# Designing a minibinder against a Sphingomonadales glutathione S-transferase

The target is a glutathione S-transferase from Sphingomonadales.

Target sequence: MSERPLISAFGWVPDFAKGRVRDLRVRWAFEELGLAYDTKLLDASTPRGEDYVSWQPFDQVPAYRDDEVELFESGAILLYLAEKHGKLLPADPQGRWTAIAWCFAALNSVEPQIFRPTMMRVFHAGEDWSQAASEASKPLARKRYQRLADALGGKDWLAGEFSIADILITTAFKTEDEGLIDEFPALVDYRDRAYARPAYQRALDAQCADFAPTPDQIRGE

Starting binder: QPDFSDLSKLSAEDIRELMKEFFETGSFTQDQVAELLKALKKQGNSPEAQREAAKLSFLLFTVFEQ

Computed backbone of the complex, before any changes:
Amino acid sequence: MSERPLISAFGWVPDFAKGRVRDLRVRWAFEELGLAYDTKLLDASTPRGEDYVSWQPFDQVPAYRDDEVELFESGAILLYLAEKHGKLLPADPQGRWTAIAWCFAALNSVEPQIFRPTMMRVFHAGEDWSQAASEASKPLARKRYQRLADALGGKDWLAGEFSIADILITTAFKTEDEGLIDEFPALVDYRDRAYARPAYQRALDAQCADFAPTPDQIRGE
Amino acid sequence: QPDFSDLSKLSAEDIRELMKEFFETGSFTQDQVAELLKALKKQGNSPEAQREAAKLSFLLFTVFEQ
């Protein structure tokens, strides 16, 4: 007997983070699959405790649970869902492994580098090196964007058809607030194409609907 | 809404009030939160200022790096 899948998410974040939290990746996958899920809503303003850390070792979201597995890492969760439901990955071996390679690239090669300029500027605001470190990290972020744009080429989707790789890459763009993506028209068009999907819009609405006005008002299950 | 262009003229009490407002409303922009962090760091190395800066940094880390 199966219970509905459960994901962790935040029940409160600052306004600037609304629509940008990484549980969106998993919500989006469920919307593309047409499947229902439940949420465990957590407080972003305070550590979540040892019970949660046993599920998500880095005290982040998302985490995922169903009758068969407990997982953390949005890439692993998306791969599990795509495998389980036979969708959001190309069926042929080459297409499948191209999509999987791009999932790892999104999380290891793209997101950390495009996020770093914003991280240095914002997290280290007030340090005398914050602005200089932000500027110094921009060339590699631009190089990652250029390589991604070249690899996308004339395709609509990185692996030829829409896949979990596109979910991970286009949500990684939300970590970059320096305007660097605007230098790459093909990536802006790709992002806008991905965000125009009805499933994306439903996932975004669902994340935003779960936010309470204050941490004290976070909805219980 | 407070003027975030120069928080250096606010007292420690005023900064504490902005912290309360931020966590009650969440209505500050990313840049306003960064300016608040700068102001907390200018209060020196007191344990209270360090705790408040750590709270804000934790929140930024949580919402951006997950």

Every structure described here is computed, and every effect on binding is a prediction rather than a measurement.

## The second helix, beside target Phe16 and Val122

The first mutant, Q30M, is predicted to bind more tightly than the starting design. In the binder's second helix, Gln30 lies against target Phe16 and Val122 and forms a hydrogen bond with target Asp177. Methionine gives up that bond but stays in contact with the same residues. A flexible nonpolar chain probably suits the aromatic and aliphatic neighbours better than an amide, which is costly to remove from water.

Elsewhere, binder Phe22 gains contact with target Phe16 while binder Val63 loses it, and binder Asp31 comes close to the similarly charged target Asp177. Q30M is kept, and this mutant becomes the incumbent, the design against which the next is compared.

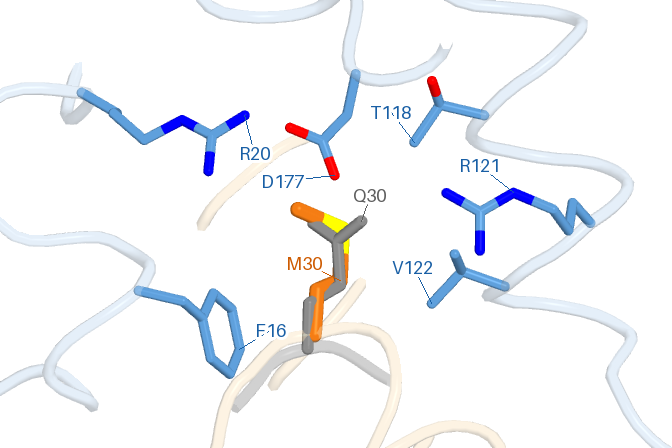
Q30M among target Phe16, Val122 and Asp177, with the old side chain in gray, the new one in orange and target residues in blue. Each close-up shows one of several predicted models, with close polar atoms joined by dashes; only those that persist from model to model count as bonds in the text.

## The first and third helices, around target Pro14

V63F is expected to hurt binding. Binder Val63, in the third helix, rests on target Val13 and Ala17. Phenylalanine keeps these partners, reaches target Pro14 and Val21, and makes a backbone hydrogen bond to target Arg22. Binder Gln66 also bonds to target Glu111. However, binder Phe22 leaves target Phe16 and binder Lys41 leaves target Gly126, so the ring may fit only by shifting the rest of the binder. Valine stays.

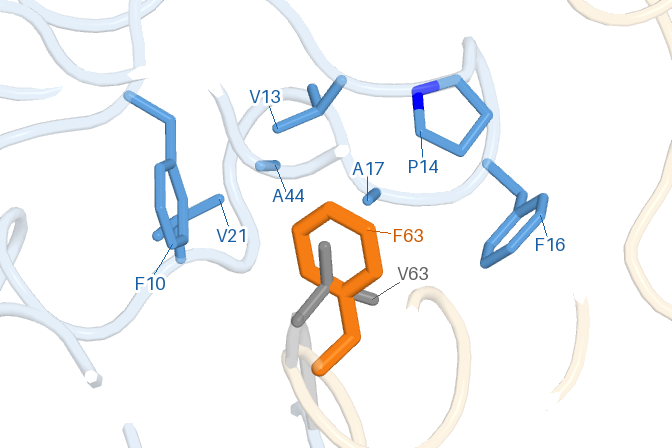
V63F with target Val13, Pro14, Ala17 and Val21.

With F22Y+F58L, the modelled interaction gets much weaker. Phe22, in the binder's first helix, covers target Pro14 and Phe16, whereas tyrosine holds no lasting contact with the target. Phe58, in the third helix, spans target Ser45, Thr46 and Pro47, and the smaller leucine reaches only Pro47. Each substitution removes an aromatic ring from a proline-containing surface, where such rings often sit well. Their shares of the loss cannot be separated, and neither is kept.

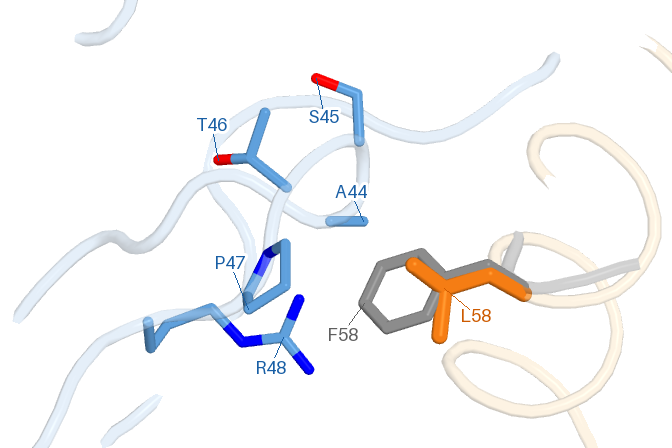
F58L beside the target loop containing Ser45, Thr46 and Pro47.

The mutant L59P+V63I is predicted to bind worse than the incumbent. Binder Leu59 bridges target Trp12, Pro14 and Ala44, and proline trades these for target Ser45 alone. Isoleucine at binder position 63 adds target Phe10, Pro14 and Ala44 to valine's partners, with a backbone hydrogen bond to target Arg22. Farther away, binder Lys41 loses its bond to the backbone of target Ala125.

Proline is a plausible culprit, because it removes a hydrophobic anchor and lacks the backbone NH that a helix needs. Since isoleucine is not tested alone, that remains an inference. Both are dropped.

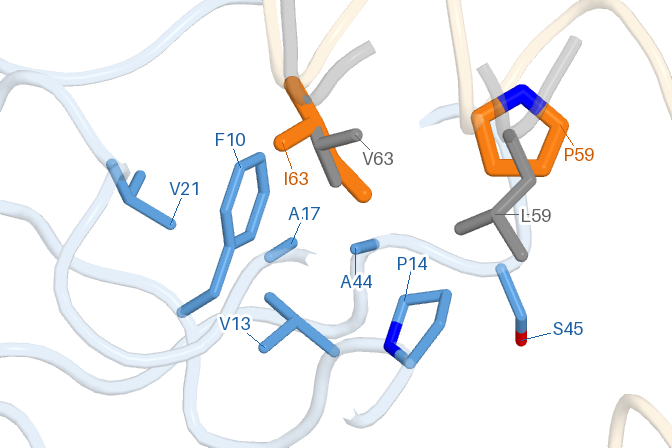
L59P+V63I with target Phe10, Val13, Pro14, Ala17, Ala44 and Ser45.

F22W is expected to reduce affinity. Like tyrosine, tryptophan fails to maintain the contacts that binder Phe22 makes with target Pro14 and Phe16. Aromatic character is evidently not enough here, and the site may need the particular size and shape of a plain phenyl ring. The incumbent stands.

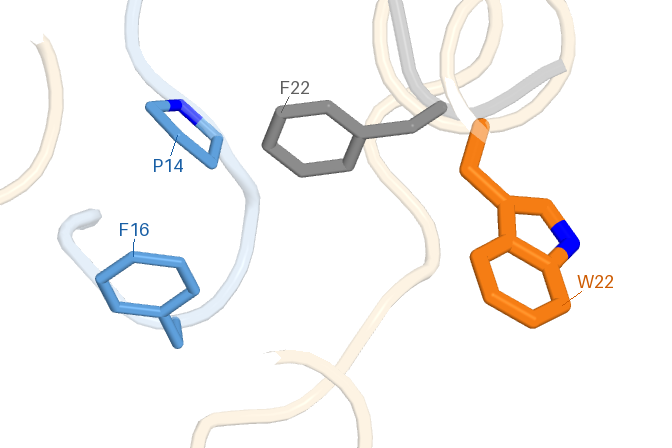
F22W beside target Pro14 and Phe16.

## Around target Phe123 and the Ala44 loop

L37M leaves predicted binding about the same. Leu37, in the binder's second helix, only grazes target Val122, Phe123 and Ala125. Methionine settles against Ala125, but an alanine offers little surface to bury, which may be why the firmer contact brings no clear benefit. Leucine is retained.

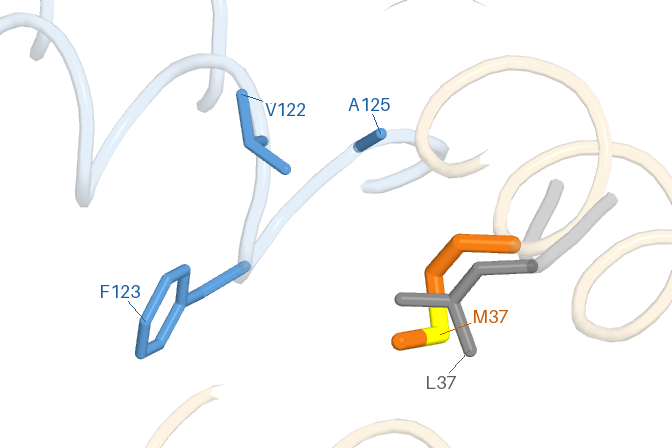
L37M near target Val122, Phe123 and Ala125.

T62S+F64M is expected to enhance affinity. Both positions lie near the end of the binder's third helix. Serine preserves the contacts of Thr62 with target Phe10 and Ala44, and adds hydrogen bonds to the Ala44 backbone and to target Arg48. Without the methyl group, the hydroxyl may be freer to face these partners. Methionine loses the contact of Phe64 with target Arg20, but keeps target Phe16, Phe115 and Phe123 and the backbone bond to target Arg22. Its flexible, sulfur-containing chain is well suited to lying among aromatic rings.

Meanwhile binder Leu59 gains target Ser45, and target Phe16 regains binder Val63 while losing binder Phe22. Neither substitution can be credited alone, and both pass into the new incumbent.

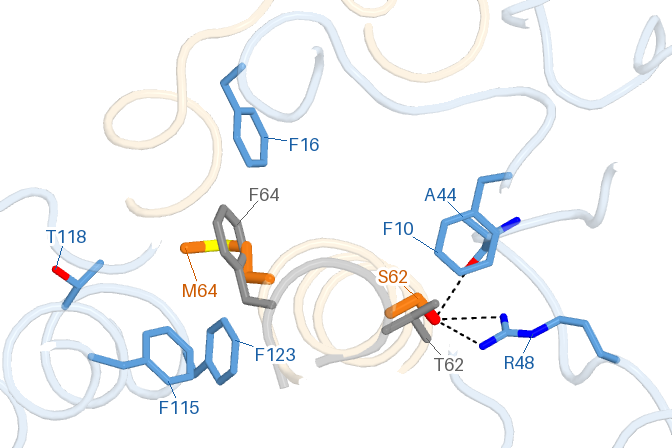
T62S+F64M with target Phe10, Phe16, Ala44, Arg48, Phe115 and Phe123.

## The margins of the interface

E24R makes no appreciable difference to the modelled interaction. Glu24, in the binder's first helix, only brushes target Pro213 and Thr214, and arginine does the same. Neither finds a charged partner, which probably explains why reversing the charge matters so little. The substitution is not kept.

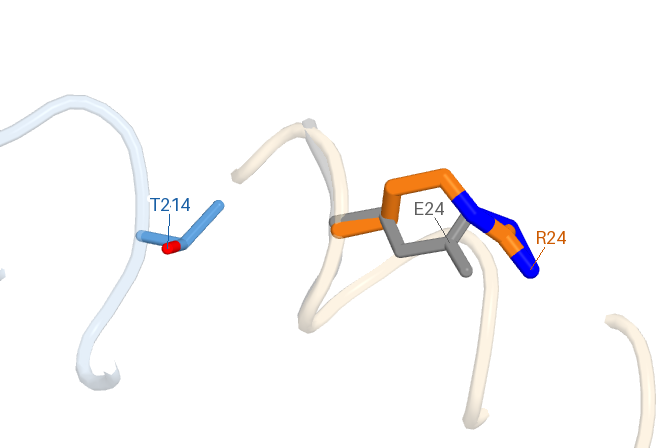
E24R near target Thr214.

The E65V mutant is predicted to bind about as well as the incumbent. Glu65, in the binder's tail, has only glancing contact with target Arg22, Gln60, Phe115 and Phe123. Valine lies against the two phenylalanines, and the backbones of binder residues 61 and 65 form hydrogen bonds with target Gln60. These additions look favorable, so the contacts do not explain the lack of gain. Glutamate stays.

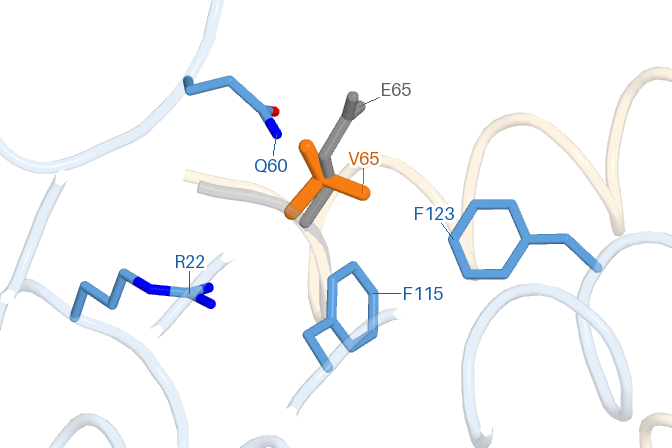
E65V with target Arg22, Gln60, Phe115 and Phe123.

## The target's Val13 to Ala17 stretch and its surroundings

G26R is predicted to bind more weakly. Gly26, in the loop after the binder's first helix, makes a backbone-to-backbone hydrogen bond with target Asp15. Arginine forms no stable contact, even though aspartate could in principle offer a salt bridge. Binder Ser27 bonds to Asp15 instead, and binder Ser62 loses target Phe10. Glycine probably permits a backbone shape or close approach that a bulky residue cannot, and it is retained.

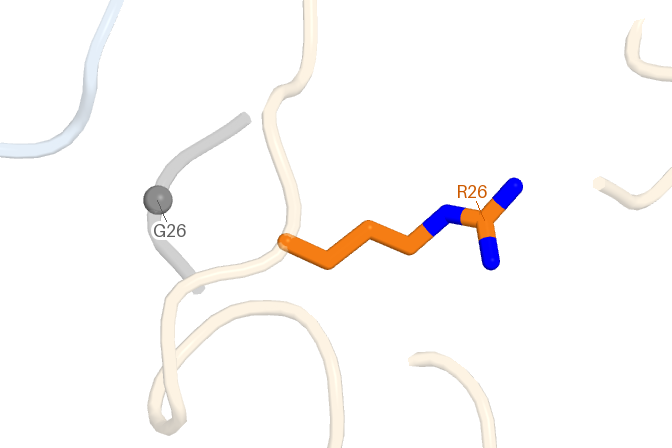
G26R, with the old binder laid onto the new pose and no target residue close enough to be drawn.

F22Q is also expected to hurt. In this incumbent, binder Phe22 rests on target Pro14, and glutamine lets go of it. Binder Leu59 loses target Ser45 as well. New backbone hydrogen bonds, from binder Phe28 to target Phe16 and from binder Glu65 to target Gln60, do not compensate. A polar chain now fails to hold the site just as the larger aromatics did, which suggests a need for both nonpolar character and close fit. Phenylalanine stays.

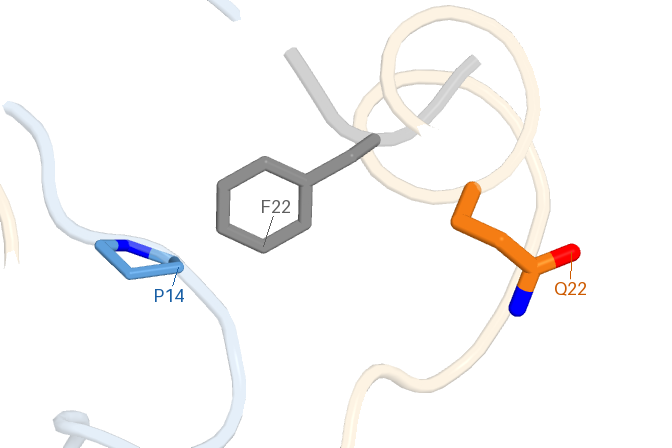
F22Q beside target Pro14.

When V63F is tried on the incumbent containing Ser62 and Met64, the modelled interaction again gets weaker. The ring extends beyond valine's partners, target Val13, Phe16 and Ala17, to target Phe10, Pro14 and Val21, and the backbone bond to target Arg22 reappears. Yet neighbouring binder Met64 loses target Phe16. In both backgrounds, phenylalanine gains contacts while another binder residue slips off Phe16, which is consistent with crowding. It is again set aside.

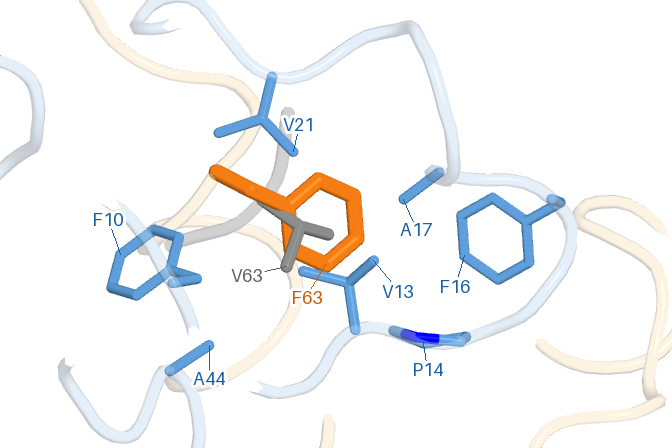
V63F with target Phe10, Val13, Pro14, Phe16, Ala17 and Val21.

S27K is expected neither to help nor to hurt. Ser27, in the binder's loop, has only fleeting contact with target Asp15, and lysine engages it no better. Placing an opposite charge nearby does not by itself create a salt bridge. The incumbent is unchanged.

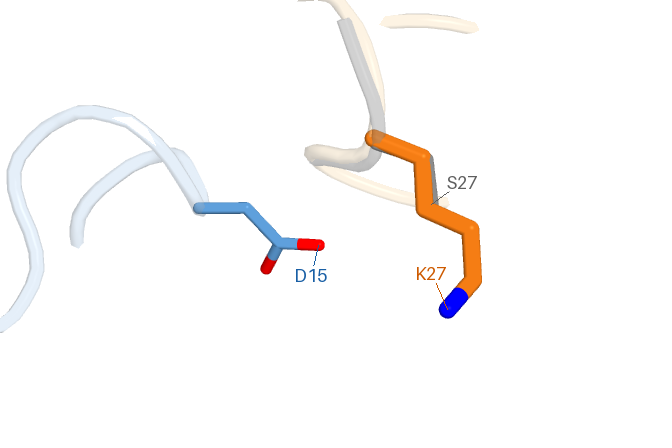
S27K near target Asp15.

Predicted affinity holds roughly steady with F28L+M30L. At binder loop position 28, phenylalanine and leucine both merely skim target Phe16. At position 30, leucine reproduces methionine's contacts with target Phe16, Val122 and Asp177. This supports the idea that position 30 calls for a medium-sized nonpolar chain rather than methionine specifically, although the paired substitutions could mask each other. Neither is adopted.

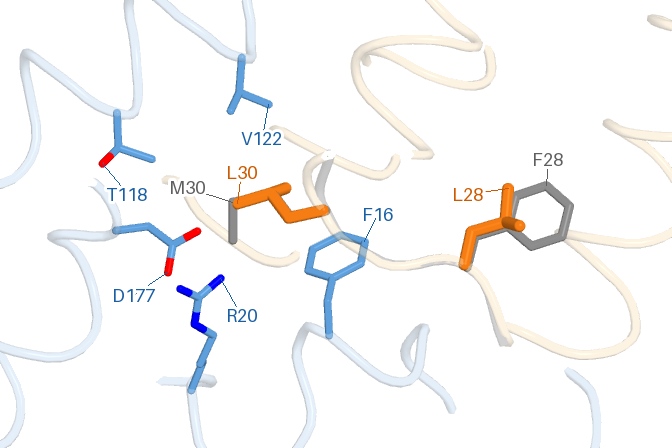
F28L+M30L with target Phe16, Val122 and Asp177.

F28V is predicted to bind worse. Binder Phe28 scarcely meets target Phe16, and valine is just as loosely associated with target Pro14, Asp15 and Phe16, while binder Gln66 gains contact with target Gln60. These contacts do not account for the loss. Since leucine was tolerated alongside M30L, the shorter, beta-branched valine may support the binder's own loop less well. Phe28 remains.

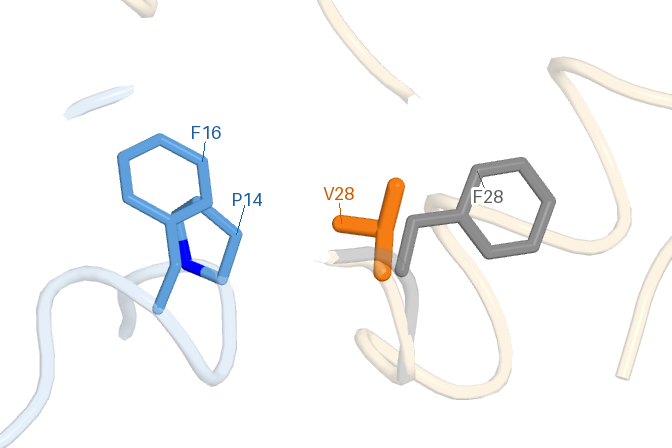
F28V near target Pro14 and Phe16.

## The third helix at target Phe123

F61R is expected to help binding. Binder Phe61 lies against target Phe123, and so does the arginine that replaces it. Arginine can lay its aliphatic stem or flat guanidinium group on an aromatic ring while leaving its charge accessible to water, which might suit a partly exposed position. It gains no new partner, however, so the contacts leave the reason open. F61R is kept.

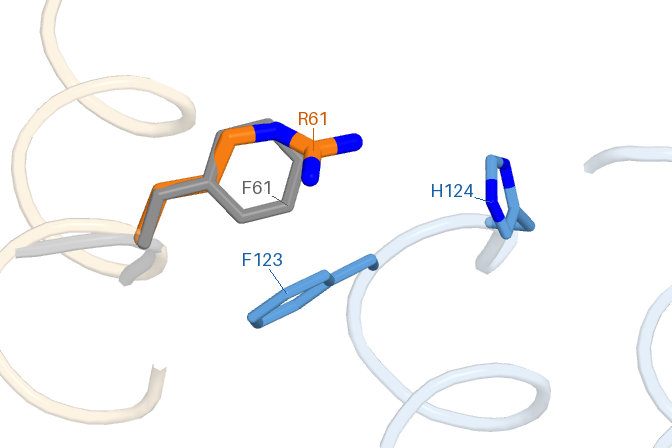
F61R beside target Phe123 and His124.

## The resulting design

The best design overall carries Q30M+F61R+T62S+F64M. It is predicted to bind far more tightly than the starting binder, and its interface is modelled with confidence.

Final binder: QPDFSDLSKLSAEDIRELMKEFFETGSFTMDQVAELLKALKKQGNSPEAQREAAKLSFLLRSVMEQ

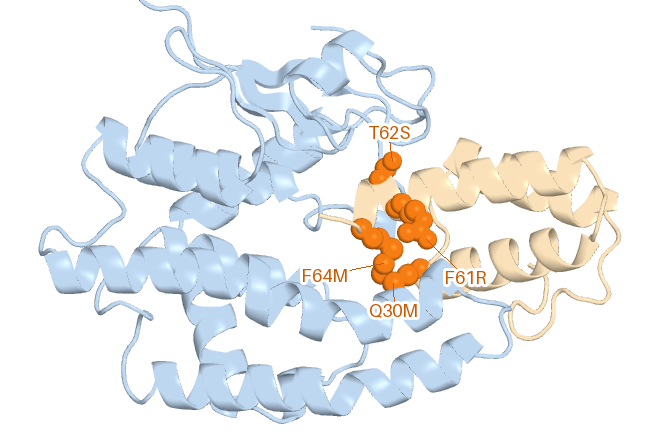
The whole final complex, with the target in pale blue, the binder in pale orange and the side chains that differ from the start as orange spheres.

## What this target wants from a binder

The predictions favor well-fitted nonpolar side chains over two target surfaces. On the one formed by Phe16, Phe115, Val122 and Phe123, they favor methionine or perhaps leucine at binder position 30, methionine at 64 (tested only with Ser62) and arginine at 61. Binder Val33 and Leu60 also cover this surface but were never varied. On the other, formed by target Trp12 to Pro14 and Ala44 to Pro47, they favor phenylalanine at binder position 22 and a compact valine at 63. Binder Phe58 and Leu59 look worth preserving, although each was replaced only as part of a pair.

The favored polar contacts are specific. Binder Gly26 bonds to the backbone of target Asp15, and binder Ser62 bonds to target Ala44 and Arg48. Salt bridges from binder Asp31 to target Arg121 and from binder Lys41 to target Glu127 appear in both the starting and final models, but their value is untested.

The predictions argue against tryptophan, glutamine and probably tyrosine at binder position 22, arginine at 26, valine at 28, phenylalanine at 63 and probably proline at 59. The substitutions tried at peripheral positions 24, 27, 37 and 65 offer little. Additional contacts alone are a poor guide on this target, where the predictions favor side chains that fit without dislodging their neighbours.